Shaping a nanobody against a Desulfovibrio aminophilus protein

The target was a tlde1 domain-containing protein from Desulfovibrio aminophilus, possibly a single domain of it.

Target sequence: MFSVLPAFVAPGEAGRGKARLENTLELPDWPNERNVFPGGTGGEQAQSRGKVFLPPPPPPSKGPYLIWSQSKGTLTDQDGNVLGNGYSGKGTPGEKDAGRNNPGREGEENVGPIPRGNWRVVEITDENYRPDLARPIFKLEPDTETEARVNSMGRKPRSFLVHGDNAESDASEGCIILNYPTRSMLKKYKDKVIHVSE

The starting binder was a 121-residue nanobody: QVQLVESGGGLVQAGGSLRLSCAASGYLFNSYAMGWFRQAPGKEREGVAAMSPSGRYTLYADSVKGRFTISRDKGKNTVYLQMDSLKPEDTATYYCAAGEIFLRDIDFEQWGQGTQVTVSS

Here is the predicted structure of the unmutated complex.
């Protein structure tokens, strides 16, 4: 992280209601190129430090569902429209070899991004649950094949949330981190699936 | 819903001081970054100061560094702007704002109605 004092940035389309904690620094894309990753092919087995896992489940045969890209950190609809961006997995922006948005570390508990598979969106409405997290927040519940795959990796399949960021931008050990507008939109996908792909 | 209510504005002579307060309603105060913005007549609204939810990170516009201090009162859901060594150029309507941090940016989406500060020479 560059240690220059933060400053207000010039207004953009969001106008004078924005501030950046880091003066003039761009948040670098992992792994050193912003949003430039090769597309994955469907059905590819995940690799994590030489391990071979069960093949990831295919997307649901019936929609609607959303798609989370592990490597791009994007949430898209089935038409390809980007609904939001963020991250999943441990690390800060620009940290080399981190788990953050890194499919190659998918199998590492508390490090890798949320594993590929199908995850049902369940809003958590109990205000006593994690009151430190800004609402809305969601639990992601795996289907049977996804749960089996995640268990075979040695990860905990029922430990993933969707929630907001923190000041350091290191708020995930596998949870999907998204801003308020995107989380607010997810309320429309109650009991629908986020299909996680590479 | 979050409501933000500013107070403490007024008329002050150049070189004087004022302390603005912003009361935030609801439990969202601990989850939100807070900021102060200002708008003088005929000018675009500009950022003045901001603070992360924990208070660990602060930032100031260059024009106010060393003269203005943002702070918060833990437990009162209140953020302050201490304004010292005021200049006629500081005359503006001052707005409190709140927003979430995301990717080290703050997108201020909640706003108060503003309080007037007038600095006479």
């Amino acid at each position: 992280m560059f240690s220059v004092l933060p400053a207000f940035v010039a207004p953009g389309e969001a106008g004078r209601g924005k501030a950046r904690l880091e003066n003039t620094l761009e948040l670098p894309d992992w792994p050193n190129e912003r949003n430039v990753f090769p597309g994955g092919t469907g059905g590819e087995q995940a690799q994590s430090r030489g391990k071979v896992f069960l093949p990831p489940p295919p997307p649901p045969s019936k929609g609607p569902y959303l798609i989370w890209s592990q490597s791009k950190g994007t949430l898209t609809d089935q038409d390809g429209n980007v609904l939001g961006n963020g991250y999943s997995g441990k690390g800060t922006p620009g940290e080399k070899d981190a788990g953050r948005n890194n499919p190659g570390r998918e199998g590492e508990e508390n490090v890798g991004p949320i594993p590929r598979g199908n995850w049902r969106v369940v809003e958590i409405t109990d205000e006593n649950y994690r009151p430190d997290l800004a609402r809305p927040i969601f639990k992601l519940e795996p289907d049977t094949e996804t749960e089996a795959r995640v268990n075979s990796m040695g990860r905990k399949p029922r430990s993933f949330l969707v929630h907001g960021d923190n000041a350091e931008s290191d708020a995930s050990e596998g949870c999907i981190i998204l801003n308020y507008p995107t989380r607010s939109m997810l309320k429309k996908y109650k009991d629908k699936v986020i299909h996680v792909s590479e | 819903q979050v409501q933000l209510v500013e107070s403490g504005g007024g008329l002050v002579q150049a070189g004087g001081s004022l302390r603005l307060s912003c009361a935030a309603s609801g439990y969202l105060f601990n989850s939100y970054a807070m900021g102060w913005f200002r708008q003088a007549p005929g000018k675009e609204r500009e950022g003045v100061a901001a603070m992360s939810p924990s208070g660990r990170y602060t930032l100031y516009a260059d024009s106010v560094k060393g003269r203005f201090t943002i702070s918060r009162d833990k437990g009162k859901n209140t953020v302050y702007l201490q304004m010292d060594s005021l200049k006629p150029e500081d005359t503006a309507t001052y707005y409190c704002a709140a927003g979430e941090i995301f990717l080290r940016d703050i997108d201020f989406e909640q706003w108060g109605q503003g309080t007037q500060v007038t600095v006479s020479s």

The site consisted mostly of loops, including target residues Gly17 to Leu21 and Asp165 to Ser169, together with the stretch from Ile177 to Arg183. The nanobody met it mainly through its third binding loop, CDR3. Residues are numbered sequentially along each chain, without an antibody numbering scheme.

All structures and binding effects here were computed rather than measured, and may be mistaken. Each step made two replacements in the baseline, the best design up to then, so neither could be judged alone.

Step 1. CDR3 received leucine in place of Asp105, which formed a salt bridge with target Arg20, and isoleucine in place of Phe108, which lay against target Lys18 and made a backbone hydrogen bond with Gly17. The pair was predicted to impair binding severely. No reliable complex emerged. Leucine cannot pair with arginine, so the lost bridge was a plausible cause.

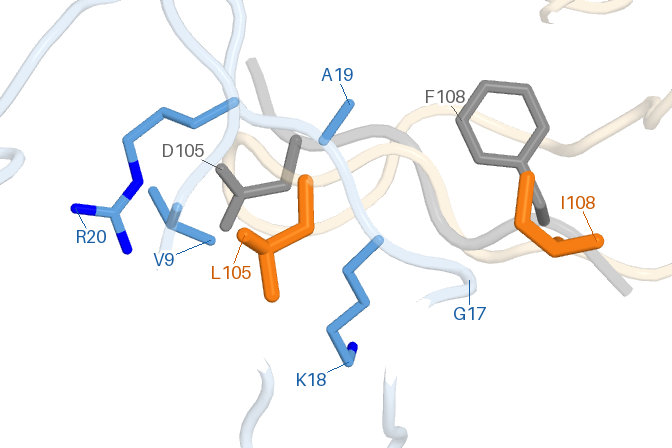
Leucine in place of Asp105 and isoleucine in place of Phe108, overlaid on the baseline pose near target Lys18 and Arg20, with old side chains gray, new ones orange and target residues blue. These views use one predicted model apiece and draw its polar contacts as dashes; the text follows the consensus of the predictions, so the two can differ.

Step 2. Tryptophan went in place of both Phe102 and Arg104 in CDR3. Phe102 rested on target Ile177, Leu178 and Asn179, while Arg104 touched Pro93 and hydrogen-bonded to the backbones of Leu21 and Glu168. The predicted interaction suffered greatly. The binder could not be placed with certainty, perhaps because such bulky rings did not fit.

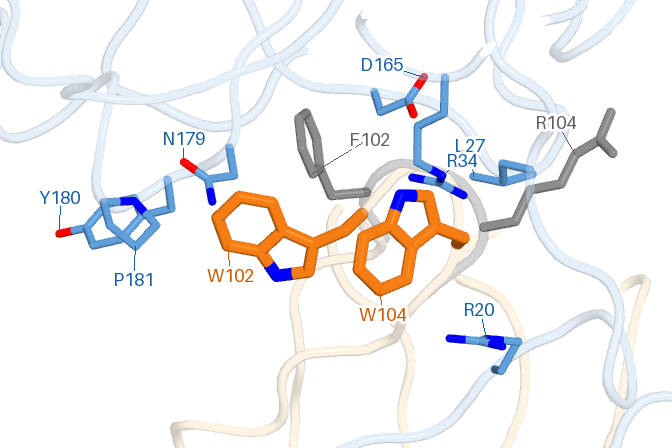
Tryptophan in place of Phe102 and Arg104, overlaid on the baseline pose near target Arg20, Asp165 and Asn179.

Step 3. Leucine went in place of CDR2's Thr58, which had no lasting target contact, and arginine in place of CDR3's Asp107, which grazed target Gly17 and Lys18. The binder ended up much weaker in the prediction. Its position was unresolved, but a positive charge beside Lys18 may have been repelled.

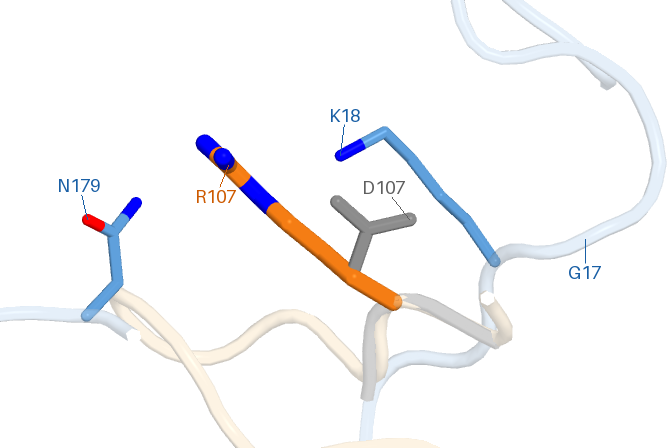
Arginine in place of Asp107, overlaid on the baseline pose near target Gly17, Lys18 and Asn179.

Step 4. Arginine went in place of CDR2's Tyr57, which touched target Ala167, and tryptophan in place of Phe108, beside target Lys18. These swaps were expected to leave a far weaker binder. No dependable structure resulted. Arginine may have suited a nonpolar neighbour poorly, or tryptophan may have been too large.

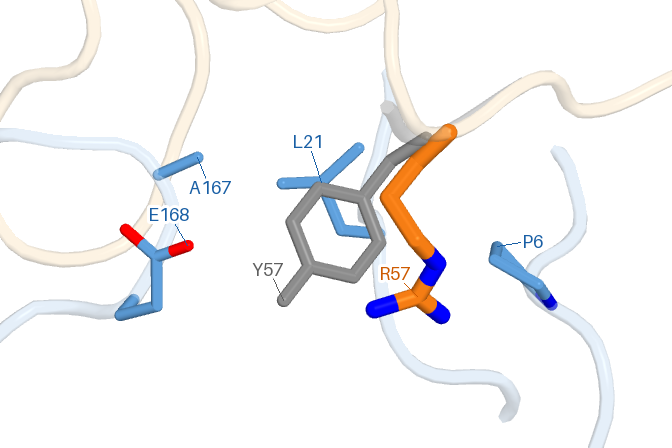
Arginine in place of Tyr57, overlaid on the baseline pose near target Leu21, Ala167 and Glu168.

Step 5. Serine went in place of CDR2's Leu59, which contacted target Phe8 and Leu21, and leucine in place of CDR3's Ile101, which contacted target Ala167. The predicted call was sharply reduced binding. The binding arrangement was uncertain. Serine offered little hydrophobic surface, and leucine's different branching may have disturbed the loop.

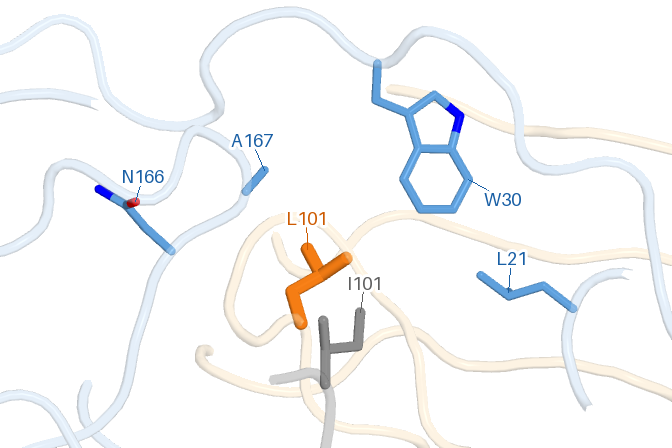
Leucine in place of Ile101, with target Leu21, Trp30, Asn166 and Ala167.

Step 6. Isoleucine went in place of Tyr57, next to target Ala167, and glutamate in place of Asp107, at the edge of target Gly17 and Lys18. The pair was predicted to improve binding, and both replacements entered the baseline. Ile57 only brushed target Leu21 and Trp30, whereas Glu107 lay against Lys18 and hydrogen-bonded to Asn179. Glutamate's extra carbon plausibly brought the same negative charge within reach of a partner.

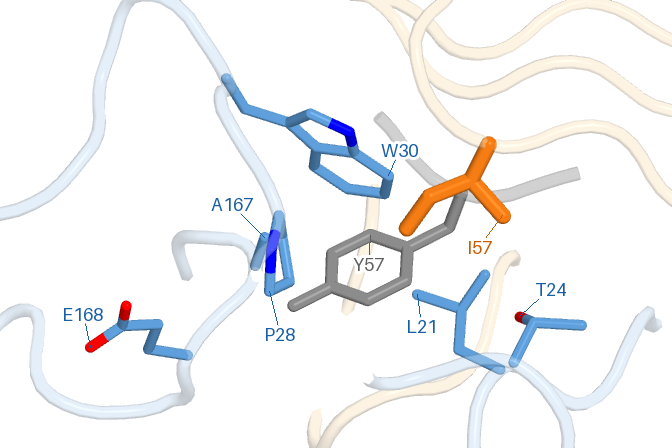
Isoleucine in place of Tyr57, with target Leu21, Trp30 and Ala167.

Step 7. CDR2 received aspartate in place of Pro53, which stood clear of the target, and phenylalanine in place of Leu59, which touched target Leu21. The modelled interaction suffered. Asp53 found no partner, and Phe59 met target Leu25 and Pro28 as the binder shifted, losing contacts with Phe8 and Gly17. The larger ring may have forced that movement, or losing proline may have loosened the loop.

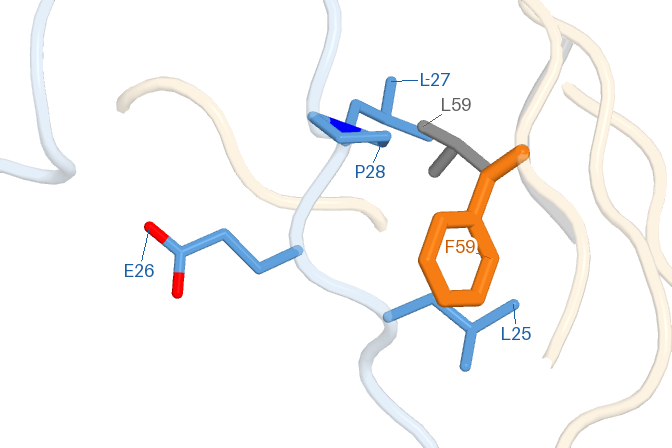
Phenylalanine in place of Leu59, with the old binder overlaid on the new pose near target Leu25 and Pro28.

Step 8. Valine went in place of Phe102, which covered target Gly86 and Ile177 to Asn179, and tyrosine in place of CDR3's Ile106, which touched target Leu21 and Ala19 and bonded to the latter's backbone. The binder came out far weaker by prediction, without a trustworthy complex. Valine presumably underfilled the phenylalanine's space, while tyrosine may have crowded its neighbours.

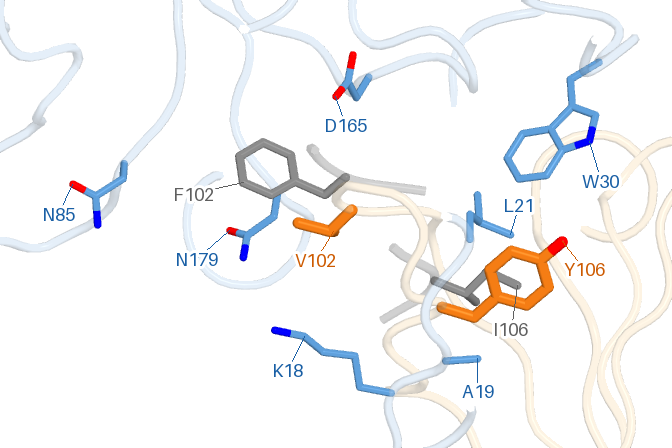
Valine in place of Phe102 and tyrosine in place of Ile106, overlaid on the baseline pose near target Ala19, Leu21 and Asn179.

Step 9. CDR1 received histidine in place of Tyr27, which lay on target Glu127, and tyrosine in place of Leu28, which skimmed target Pro131, Leu133 and Ala134. The swaps left about an equally good predicted binder, and were not kept. His27 retained the Glu127 contact, while Tyr28 rested on Pro131 and Arg135 and hydrogen-bonded to the latter. The contacts did not explain why these additions brought no gain.

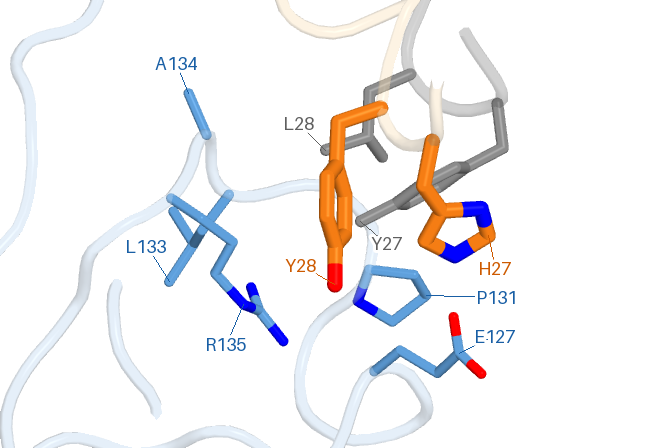
Histidine in place of Tyr27 and tyrosine in place of Leu28, with target Glu127, Pro131 and Arg135.

Step 10. Proline went in place of CDR2's Ser52, which made no regular target contact, and tyrosine in place of Glu107, the partner of target Lys18 and Asn179. The computed verdict was greatly reduced binding. The binder moved, Pro52 reached target Ala167, and Tyr107 kept Lys18 but lost the hydrogen bond to Asn179. Removing the acid was a likely cost, and proline may also have strained CDR2.

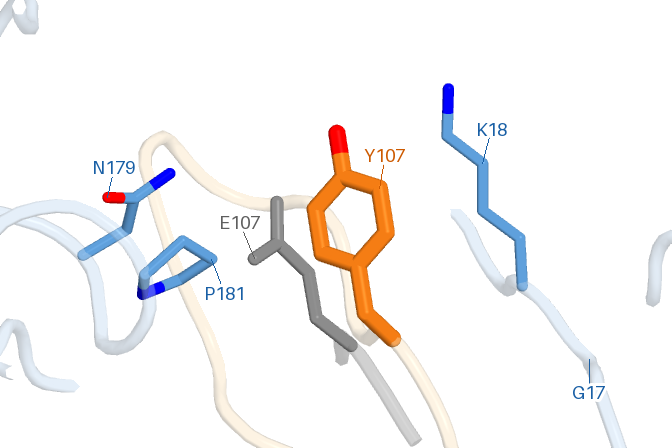
Tyrosine in place of Glu107, with target Lys18, Asn179 and Pro181.

Step 11. Valine went in place of the non-contacting Pro53, and serine in place of CDR3's Glu109, which formed a salt bridge with target Arg16 and lay on Tyr180 and Pro181. The pair was expected to impair binding. In a shifted complex, Val53 remained away from the target and Ser109 kept only Pro181. Serine was perhaps too short to cover this surface.

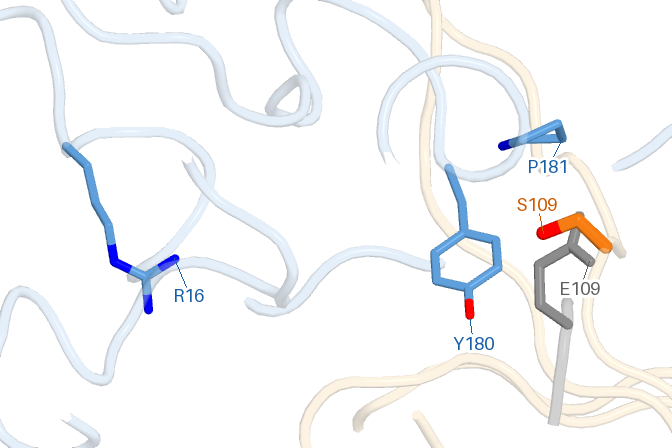
Serine in place of Glu109, with target Arg16, Tyr180 and Pro181.

Step 12. Glycine went in place of Tyr27, beside target Glu127, and tyrosine in place of Phe102, on target Gly86 and Ile177 to Asn179. The predicted interaction suffered heavily. Gly27 lost contact. Tyr102 hydrogen-bonded to the backbones of target Asn85 and Gly86 but no longer touched Ile177, and binder Asp105 lost its bridge to Arg20. The added hydroxyl may have unseated the ring and disturbed CDR3.

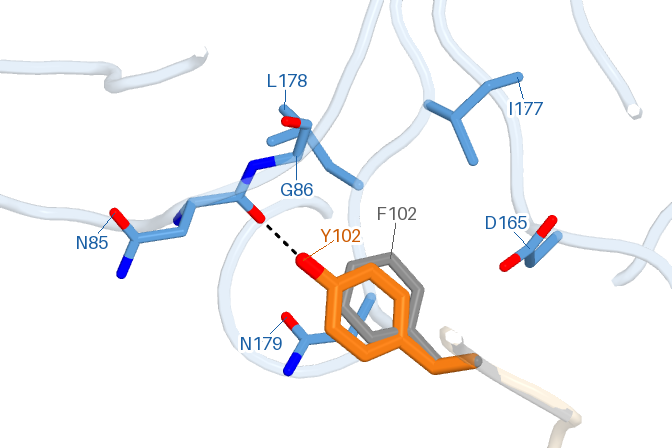
Tyrosine in place of Phe102, with target Asn85, Gly86 and Ile177 to Asn179.

Step 13. CDR3 received tyrosine in place of Glu100, which touched target Ala134 and paired with Arg183, and histidine in place of Asp105, the partner of target Arg20. The binder ended up much weaker in the model, with no convincing placement. Both arginines had lost their acidic partners, a likely explanation.

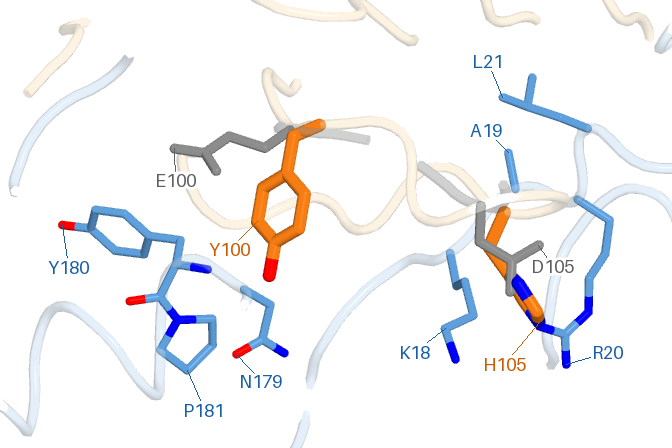
Tyrosine in place of Glu100 and histidine in place of Asp105, overlaid on the baseline pose near target Arg20 and Tyr180.

Step 14. Aspartate went in place of Phe102, against target Ile177 and its neighbours, and asparagine in place of CDR3's Leu103, which rested on target Tyr87 and made a backbone hydrogen bond to Asp165. The swaps were expected to leave a far poorer binder. The complex was undetermined. Polar groups are costly to bury, and probably could not substitute for this hydrophobic pair.

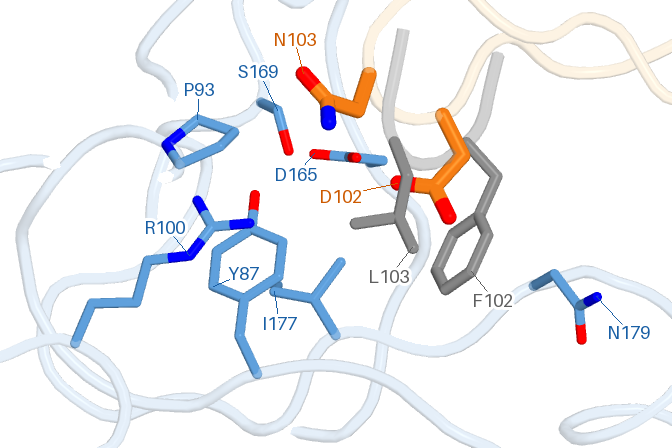
Aspartate in place of Phe102 and asparagine in place of Leu103, overlaid on the baseline pose near target Tyr87, Asp165 and Ile177.

Step 15. Phenylalanine went in place of Ser52, which lacked a target partner, and tyrosine in place of Glu109, which met target Arg16, Tyr180 and Pro181. The predicted call was enhanced binding, and both joined the baseline. Phe52 settled on target Trp30 and Ala167, while Tyr109 gave up the Arg16 bridge but covered Lys18, Tyr180 and Pro181. As the binder shifted, it lost contacts with Phe8 and Gly17, but its Arg104 reached Trp30 and its Glu107 paired with Arg20. Broader aromatic packing and the new charge pairing plausibly outweighed the losses.

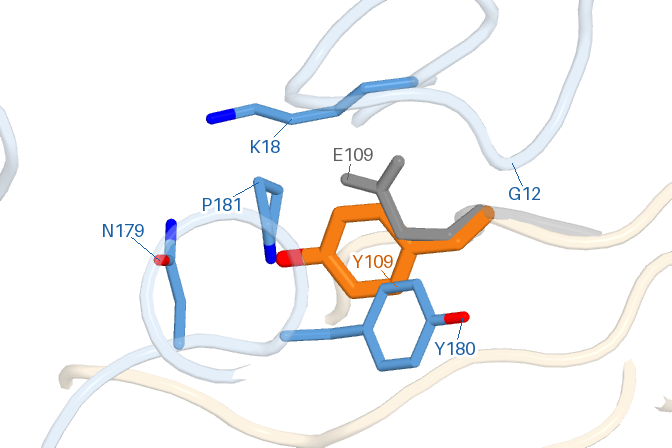
Tyrosine in place of Glu109, with the old binder overlaid on the new pose near target Lys18, Tyr180 and Pro181.

Step 16. Glutamate went in place of Ile106, which touched target Leu21, and tyrosine in place of Glu107, now salt-bridged to target Lys18 and Arg20 and hydrogen-bonded to Asn179. The pair was predicted to impair binding badly. No credible complex was found. Moving the acid one position along likely sacrificed its partners while setting a charge against leucine.

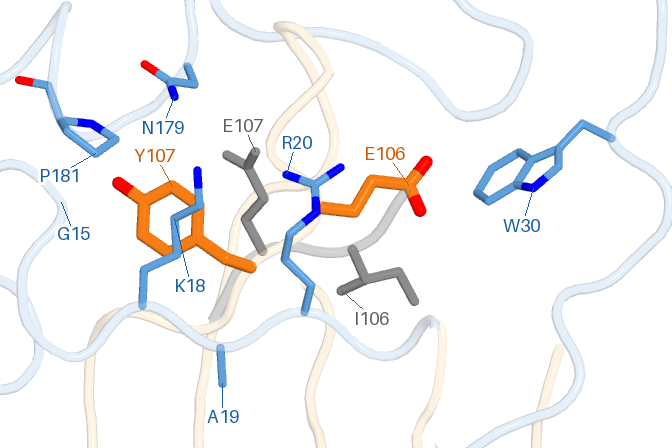
Glutamate in place of Ile106 and tyrosine in place of Glu107, overlaid on the baseline pose near target Lys18, Arg20 and Asn179.

Step 17. Valine went in place of Ile106, on target Leu21, and proline in place of Glu107, which held target Lys18, Arg20 and Asn179. The modelled interaction suffered greatly. Neither new residue kept hold of the target, and the displaced binder also lost its Arg104 contact with Trp30 and its Asp105 bridge to Arg20. Proline removed the charge and may have bent the loop out of register.

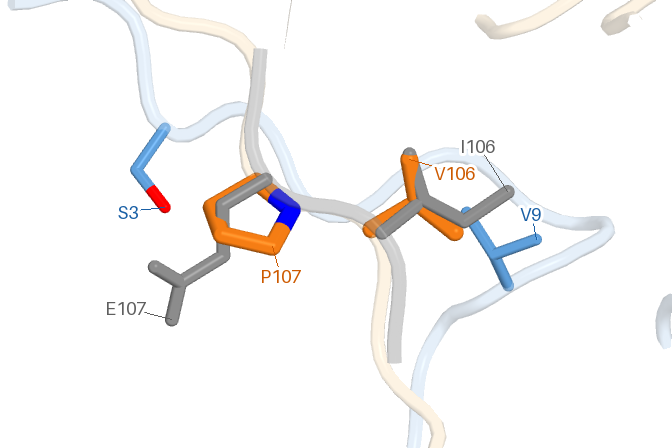
Valine in place of Ile106 and proline in place of Glu107, with the old binder overlaid on the new pose near target Ser3 and Val9.

The best design was the baseline from step 15, carrying Phe52, Ile57, Glu107 and Tyr109. It was predicted to bind far better than the starting nanobody, with a confidently modelled interface.

Final sequence: QVQLVESGGGLVQAGGSLRLSCAASGYLFNSYAMGWFRQAPGKEREGVAAMFPSGRITLYADSVKGRFTISRDKGKNTVYLQMDSLKPEDTATYYCAAGEIFLRDIEFYQWGQGTQVTVSS

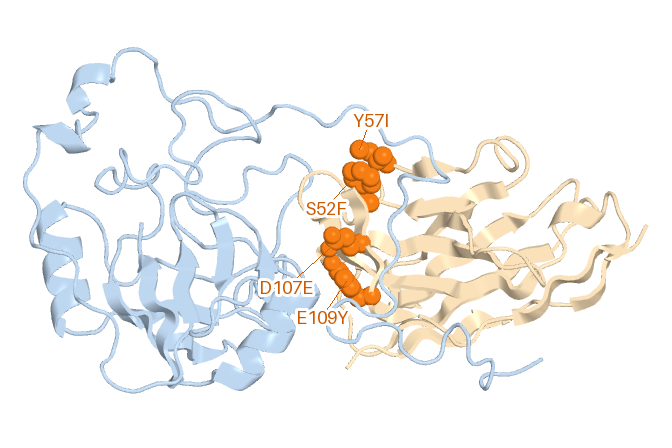
The whole final complex, with the target pale blue, the binder pale orange and the side chains that differ from the start as orange spheres.

The predictions favored an interface carried by CDR3. At its centre they favored hydrophobic side chains of the right size: binder Phe102 on target Ile177 to Asn179, Leu103 on Tyr87, Ile101 on Trp30 and Ala167, and Ile106 and Phe108 on Leu21. Binder Arg104 added packing and a hydrogen bond to the backbone of target Glu168. Around these, they favored acids facing the target's positive charges: Glu100 for Arg183, Asp105 for Arg20, and Glu107 for Lys18 and Arg20. Aromatic rings suited binder position 52, against target Trp30, and position 109, against Tyr180 and Pro181.

With the caution that replacements always came in pairs, the predictions argued against removing the acids at binder positions 100, 105 and 107, against making Phe102 larger, smaller or more polar, and against altering Leu59, Ile106 or Phe108. Extra contacts from CDR1 offered no predicted advantage.